Redesigning a minibinder for a Sandarakinorhabdus globin

The target is a globin from Sandarakinorhabdus sp., possibly a single domain of the protein: MTHRDALEASLELAIARNGDPQPAIYARLFALHPAMEAEFWRDTSGRIRGEMLARSFEMLPDLAAPHAPDGGQEIQGWGGAFLSTEAVTHEAYGIPRRVFADFLPIVAAVIRDSCGAGFTPAMAAAWNTVLARGLAVLAGLPMR

The starting design is a 76-residue minibinder: RSRFFFFLFYRGSSVSKEQYEQLAKLDPEERRALVDEWAAEFREELEGDDEFSPEEVEFLIDVFRIHREYALYLLQ

Folding the sequences together gives this model.
């Protein structure tokens, strides 16, 4: 089972057992960063928050997958590029990288908790790999 | 300002996989032209939607462009 397969399986299982993870994810984010909640004043229905989470679920399997063997080239896979562009854009609008970097670990924790006893060692390894890759992408960004 | 912060998460703002792969196949001058074309198309979509005020449209266009400017940087 690849990291991509295990990660996708964890997302499917979490939703099957516990439904939409959005409320739990943003509750943790706002508990960790209370000032962030005011930033969502316009998002009364939660739709925009849902869009960010949906984008993350599209990106995570790509980040988990092996990329082309041309590794010394400057071509990043889309998952890494997505994370880079989102981080830079958030920073441009006042979200420190430290705060931005907390989002995916929170998602991972909620997915693990929602899977419960169904969260396998393969799923844990996949999430650890993806989070480590995400951290490496963020560490490689220009200082600013 | 932070009054439009949540638009950072609007689904049209981020660089899609398809867009990134299209840009990767092009020369730098062609990449710029394609981003300009996409920005014009995105504006038409937003202006056709009565949910967004003119100020919100301008913010979304700015966010759209910042995402793609950095993608162009990554592809250099």
């Amino acid at each position: 089972m690849t990291h991509r397969d295990a990660l996708e399986a964890s997302l499917e299982l979490a939703i099957a057992r516990n439904g939409d993870p959005q409320p739990a994810i943003y509750a943790r984010l706002f508990a960790l960063h209370p000032a962030m909640e005011a930033e969502f004043w316009r998002d009364t229905s939660g739709r925009i928050r849902g869009e960010m989470l949906a984008r993350s679920f599209e990106m995570l399997p790509d980040l988990a997958a092996p990329h082309a063997p041309d590794g010394g080239q400057e071509i990043q896979g889309w998952g890494g590029a997505f994370l880079s562009t989102e981080a830079v854009t958030h920073e441009a609008y006042g979200i420190p990288r430290r705060v931005f970097a907390d989002f995916l670990p929170i998602v991972a924790a909620v997915i693990r908790d929602s899977c419960g006893a169904g969260f396998t060692p393969a799923m844990a390894a996949a999430w650890n790999t993806v989070l480590a890759r995400g951290l490496a992408v963020l560490a490689g960004l220009p200082m600013r | 300002r932070s009054r439009f912060f949540f638009f950072l998460f609007y689904r049209g703002s981020s660089v899609s996989k398809e867009q990134y792969e299209q840009l990767a196949k092009l020369d730098p001058e062609e990449r710029r032209a394609l981003v300009d074309e996409w920005a014009a198309e995105f504006r038409e979509e937003l202006e056709g939607d009565d949910e967004f005020s003119p100020e919100e449209v301008e913010f979304l266009i700015d966010v759209f462009r910042i995402h793609r400017e950095y993608a162009l940087y990554l592809l250099q």

The site is mostly helical. The binder's first helix lies against target F40, I48 and Y93, the following loop and second helix meet target R55, W78 and F82, and the fourth helix runs along target A81 to Y93. Every structure and outcome here comes from computation, and none from experiment. Each round changes the parent, meaning the best binder so far.

Round 1. V63 and A71 sit in the fourth helix, one packing against target Y93 and the other grazing T85. What does V63A/A71L do?

Result: Predicted affinity increases, and this becomes the parent. The backbone of A63 hydrogen-bonds to target Y93, while L71 lightly touches A81 and T85. A smaller residue at 63 may let the helix settle closer, but the two changes share the credit.

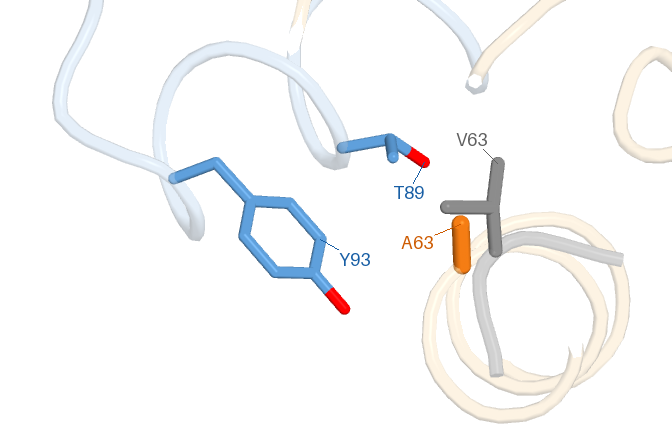
V63A beside target T89 and Y93, with the old side chain gray, the new one orange and target residues blue. Only one of the repeated predictions is pictured each time, with dashes for its possible hydrogen bonds; only those that persist from model to model count as bonds in the text.

Round 2. Binder H67 rests on target T85, E86 and T89, hydrogen-bonding to the last two. How does H67R compare?

Result: The modelled interaction gets stronger, so R67 is carried forward. It still packs on both target threonines and forms a salt bridge with E86. Arginine's dependable positive charge probably suits that carboxylate better than a mostly neutral histidine.

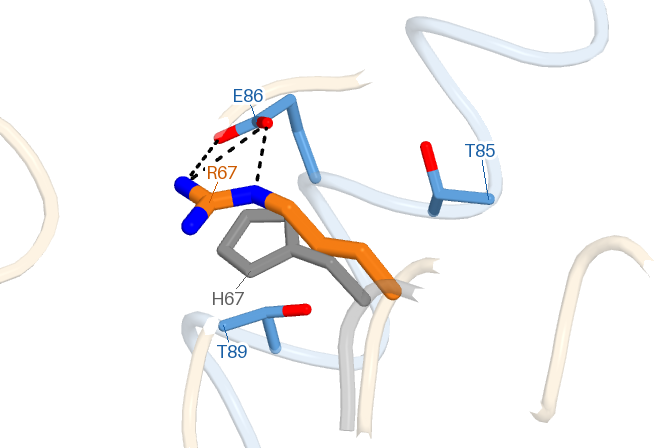
H67R with target T85, E86 and T89.

Round 3. Binder R1 has no steady contact, whereas Y70 spreads over target S84, T85, V88, L141 and P142. What follows from R1M/Y70V?

Result: Predicted affinity is about the same, and the parent stays. M1 packs on target E39, and V70 keeps only T85 and V88. Either the tyrosine's reach matters little or the methionine compensates.

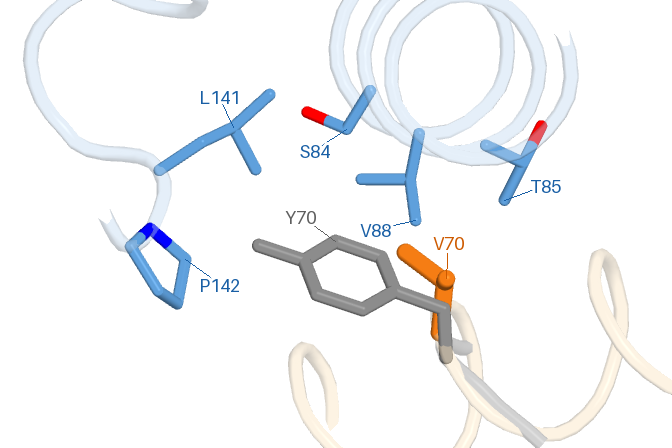
Y70V with target S84, T85, V88, L141 and P142.

Round 4. Binder A63 now only brushes target T89 and Y93, and Y70 retains its broad contact. What about A63G/Y70L?

Result: The variant matches the parent in silico and is set aside. G63 makes a backbone hydrogen bond to target Y93, and L70 covers S84, T85 and V88. Twice now, losing target L141 and P142 has no evident cost, suggesting that they are peripheral.

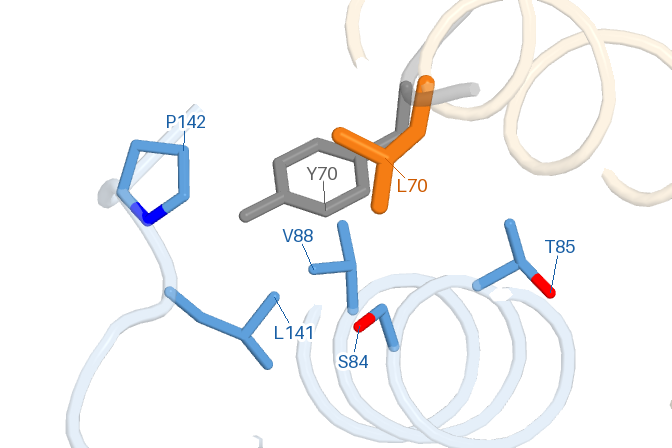
Y70L with target S84, T85, V88, L141 and P142.

Round 5. In the binder's loops, S16 grazes target W78 and E51 has no steady partner in this parent. How does S16Y/E51D fare?

Result: It underperforms in silico and is dropped. Y16 packs on target R55, D51 finds no partner, and binder S14 loses target F82. The bulky ring may disturb its loop, though the aspartate could also contribute.

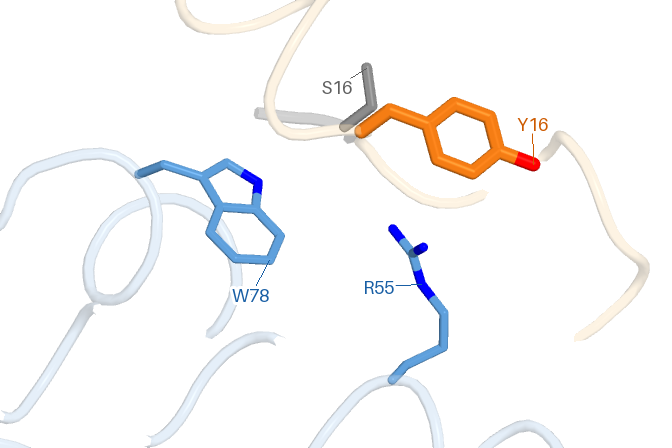
S16Y with target R55 and W78.

Round 6. Y20, in the binder's second helix, packs on target G77, W78 and A81 and hydrogen-bonds to the G77 backbone. What happens when Y20F removes its hydroxyl?

Result: The modelled interaction holds steady, and the parent remains. F20 preserves the packing without the hydrogen bond, so the ring appears to be the useful part.

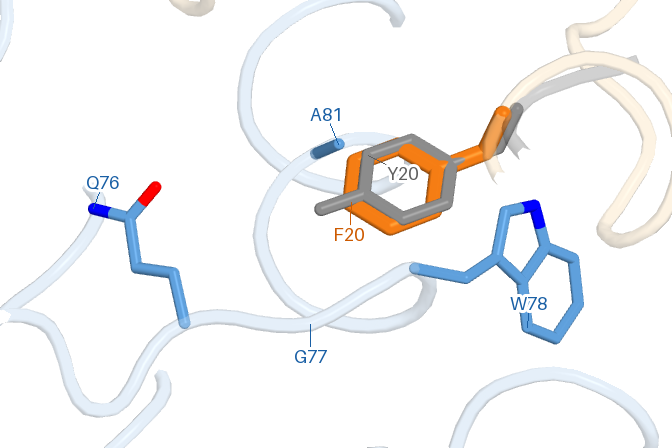
Y20F with target Q76, G77, W78 and A81.

Round 7. Binder D62 lightly touches target Y93, and A63 skims T89 and Y93. What is the effect of D62F/A63N?

Result: Predicted affinity decreases, and neither change is kept. N63 packs on target T89, while F62 makes no steady contact. Binder E56 loses its salt bridge to target R42, and I66 loses Y93. Added bulk may shift the helix, with either change responsible.

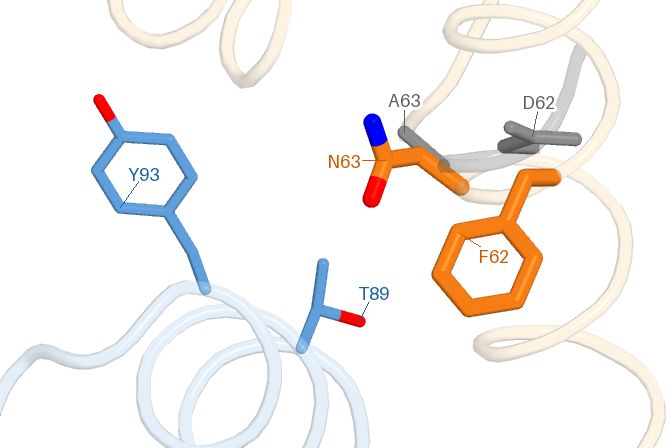
D62F/A63N with target T89 and Y93.

Round 8. F7, in the binder's first helix, has no steady contact, and loop residue S14 lies against target F82. Where does F7I/S14N lead?

Result: Predicted affinity is essentially unchanged, so the parent stays. I7 also finds no partner. N14 keeps target F82 and adds a hydrogen bond to E86, which may merely replace bonds to water.

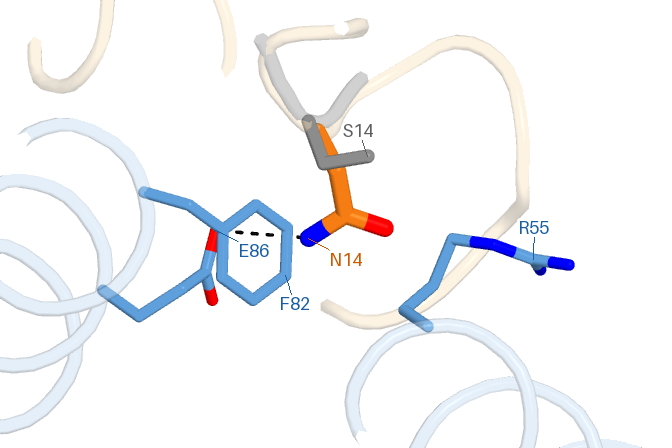
S14N with target R55, F82 and E86.

Round 9. Binder F4 makes no steady contact, while R67 packs on target T85 and T89 and pairs with E86. What does F4W/R67I bring?

Result: The modelled interaction gets much weaker, and the variant is discarded. W4 reaches target W41 and R42. I67 keeps the threonines but cannot form a salt bridge. Given round 2, leaving target E86 without that partner is the likely cause, although the tryptophan is never tested alone.

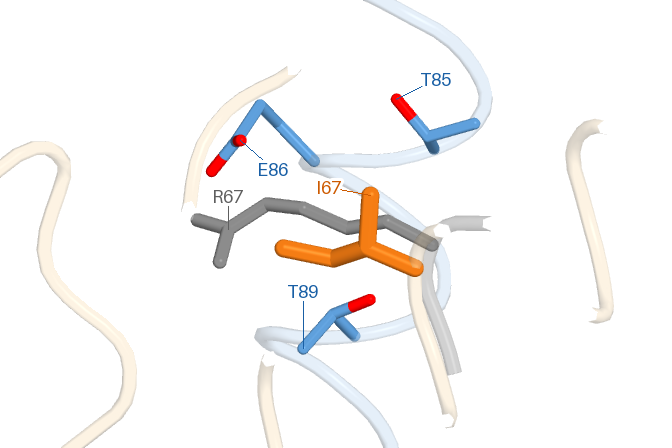
R67I with target T85, E86 and T89.

Round 10. In the binder's first helix, S2 brushes target E39 and W41, and F9 packs on I48. How does S2P/F9S perform?

Result: It ties with the parent in silico and is not adopted. P2 grazes target E39, and S9 touches M52. The backbone of binder R11 gains hydrogen bonds to target E51 and R55, perhaps offsetting the lost ring.

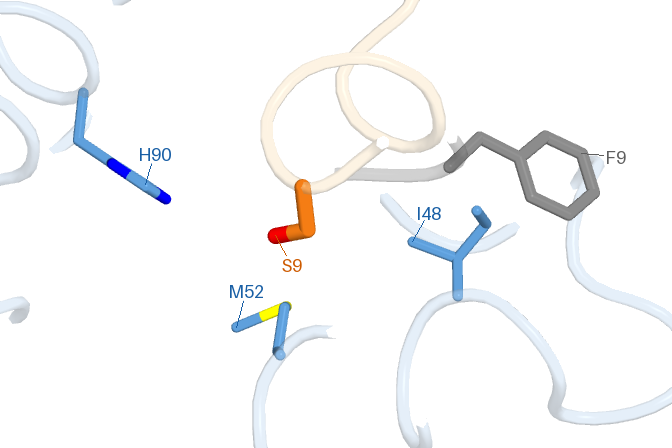
F9S with target I48, M52 and H90, the old binder laid onto the new pose.

Round 11. Binder F7 still lacks a partner, and E56, in the fourth helix, forms a salt bridge with target R42. What comes of F7L/E56D?

Result: It outperforms the parent in silico and replaces it. L7 makes no steady contact, and D56 keeps the salt bridge on a shorter side chain. Binder F6 and F9 both gain target F40, and F9 also reaches Y26. The first helix seems better seated, but neither change can be singled out.

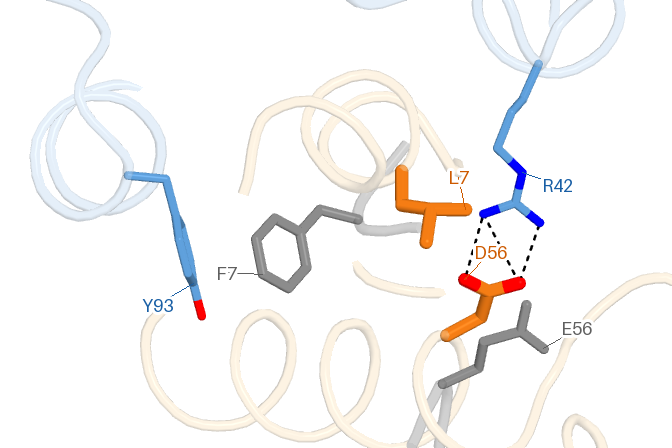
F7L/E56D with target R42 and Y93.

Round 12. Binder F5, in the first helix, packs against target E39. What does F5E do there?

Result: The modelled interaction gets weaker, so F5 stays. E5 still touches target E39, bringing negative charges together. Binder F9 loses target Y26, I48 and R49 while gaining H90. Repulsion and the missing ring plausibly shift the helix.

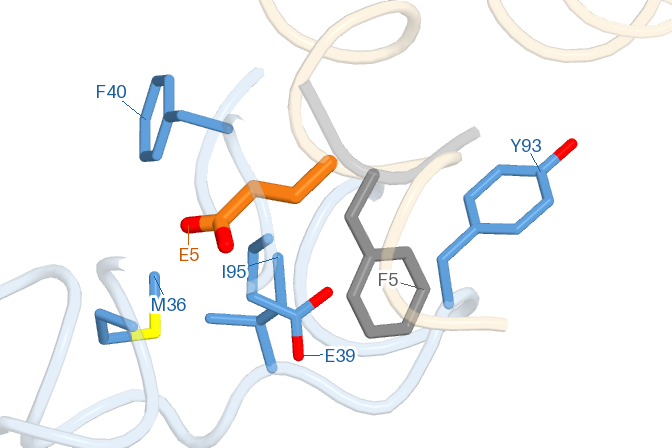
F5E with target M36, E39, F40, Y93 and I95.

Round 13. Binder F9 now nestles among target Y26, F40, I48, R49 and M52, with a backbone hydrogen bond to M52. L75, in the fourth helix, has no steady contact. How does F9M/L75Q compare?

Result: Predicted affinity decreases, and the parent is retained. M9 loses target Y26 and R49 but keeps the rest. Q75 finds no partner, and neighbouring L74 loses target A81. Methionine may fill the pocket less well, but serine was tolerated here in an earlier parent, so L75Q could be responsible.

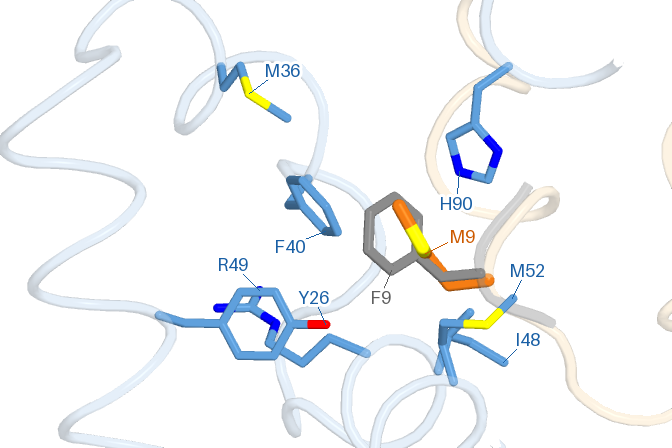
F9M with target Y26, M36, F40, I48, R49, M52 and H90.

Round 14. Binder S14 skims target M52, R55, F82 and E86, and L71 skims A81 and T85. What is the outcome of S14K/L71V?

Result: The variant underperforms by a wide margin in silico and is dropped. K14 packs on target F82 and E86 without a salt bridge, and V71 grazes only T85. Binder F6 loses target F40, R42 and D43. A long lysine might displace the first helix where asparagine fitted, but L71V also removes a leucine gained in round 1.

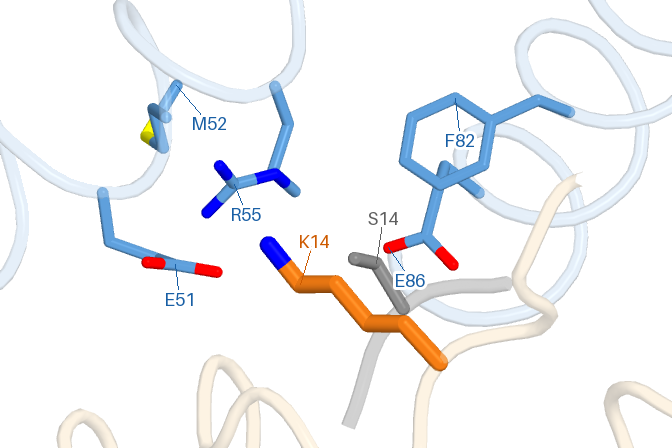
S14K with target E51, M52, R55, F82 and E86.

Round 15. Q22, in the binder's second helix, has no steady target contact. What happens with Q22K?

Result: Predicted affinity stays level, and the change is not kept. K22 has no partner either, so its charge is probably too distant to matter.

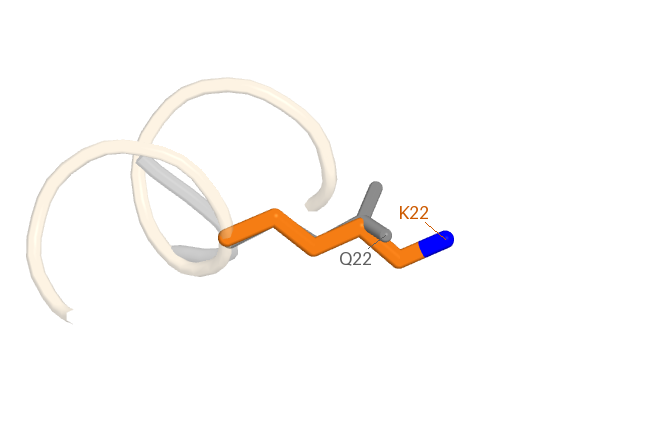
Q22K, with no target residue close enough to draw.

Round 16. E69, in the binder's fourth helix, has no steady target contact. And E69G?

Result: The modelled interaction is about as strong as before, and the parent stands. G69 adds no contact, and glycine's tendency to loosen helices has no evident effect.

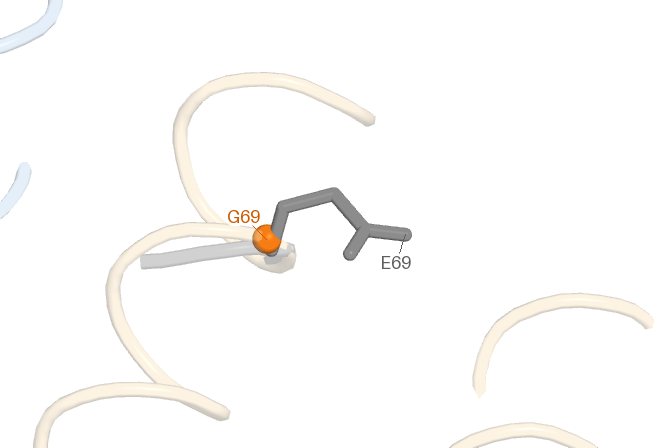
E69G, with no target residue close enough to draw.

The best design is the one from round 11, carrying F7L/E56D/V63A/H67R/A71L. It far outperforms the start in silico, and its interface is confidently predicted: RSRFFFLLFYRGSSVSKEQYEQLAKLDPEERRALVDEWAAEFREELEGDDEFSPEDVEFLIDAFRIRREYLLYLLQ

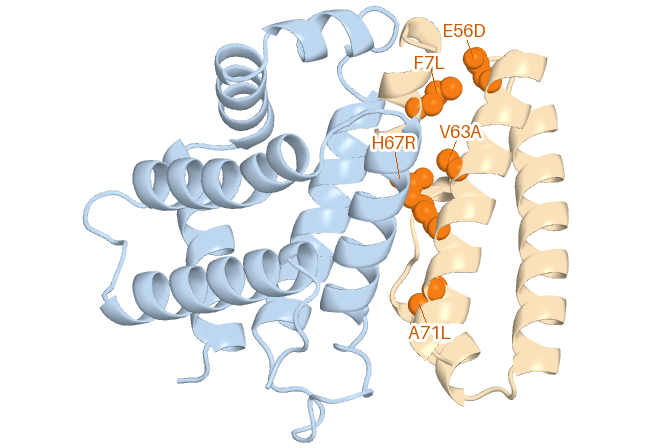
The final complex, with the target pale blue, the binder pale orange and side chains that differ from the start as orange spheres.

What does this target want? The predictions most clearly favor arginine at binder position 67, paired with target E86 and lying across T85 and T89. In the first helix they favor aromatic F5 against target E39, with F6 and F9 packed around target F40 and I48, although F6 is never varied and the evidence on F9 is mixed. Position 20 suits an aromatic ring against target W78, with or without a hydroxyl.

Along the fourth helix, the favored design has aspartate at 56 facing target R42, a small residue at 63 near target Y93, and leucine at 71, each supported only by paired changes. Position 70 accepts several hydrophobic side chains against target T85 and V88, and position 14 accepts a small polar one.

The predictions argue against an acid at binder position 5 and, less directly, against a purely hydrophobic residue at 67 or extra bulk at 16, 62 and 63. S14K/L71V is also a combination to avoid. The changes at 22 and 69, away from the interface, offer no predicted gain.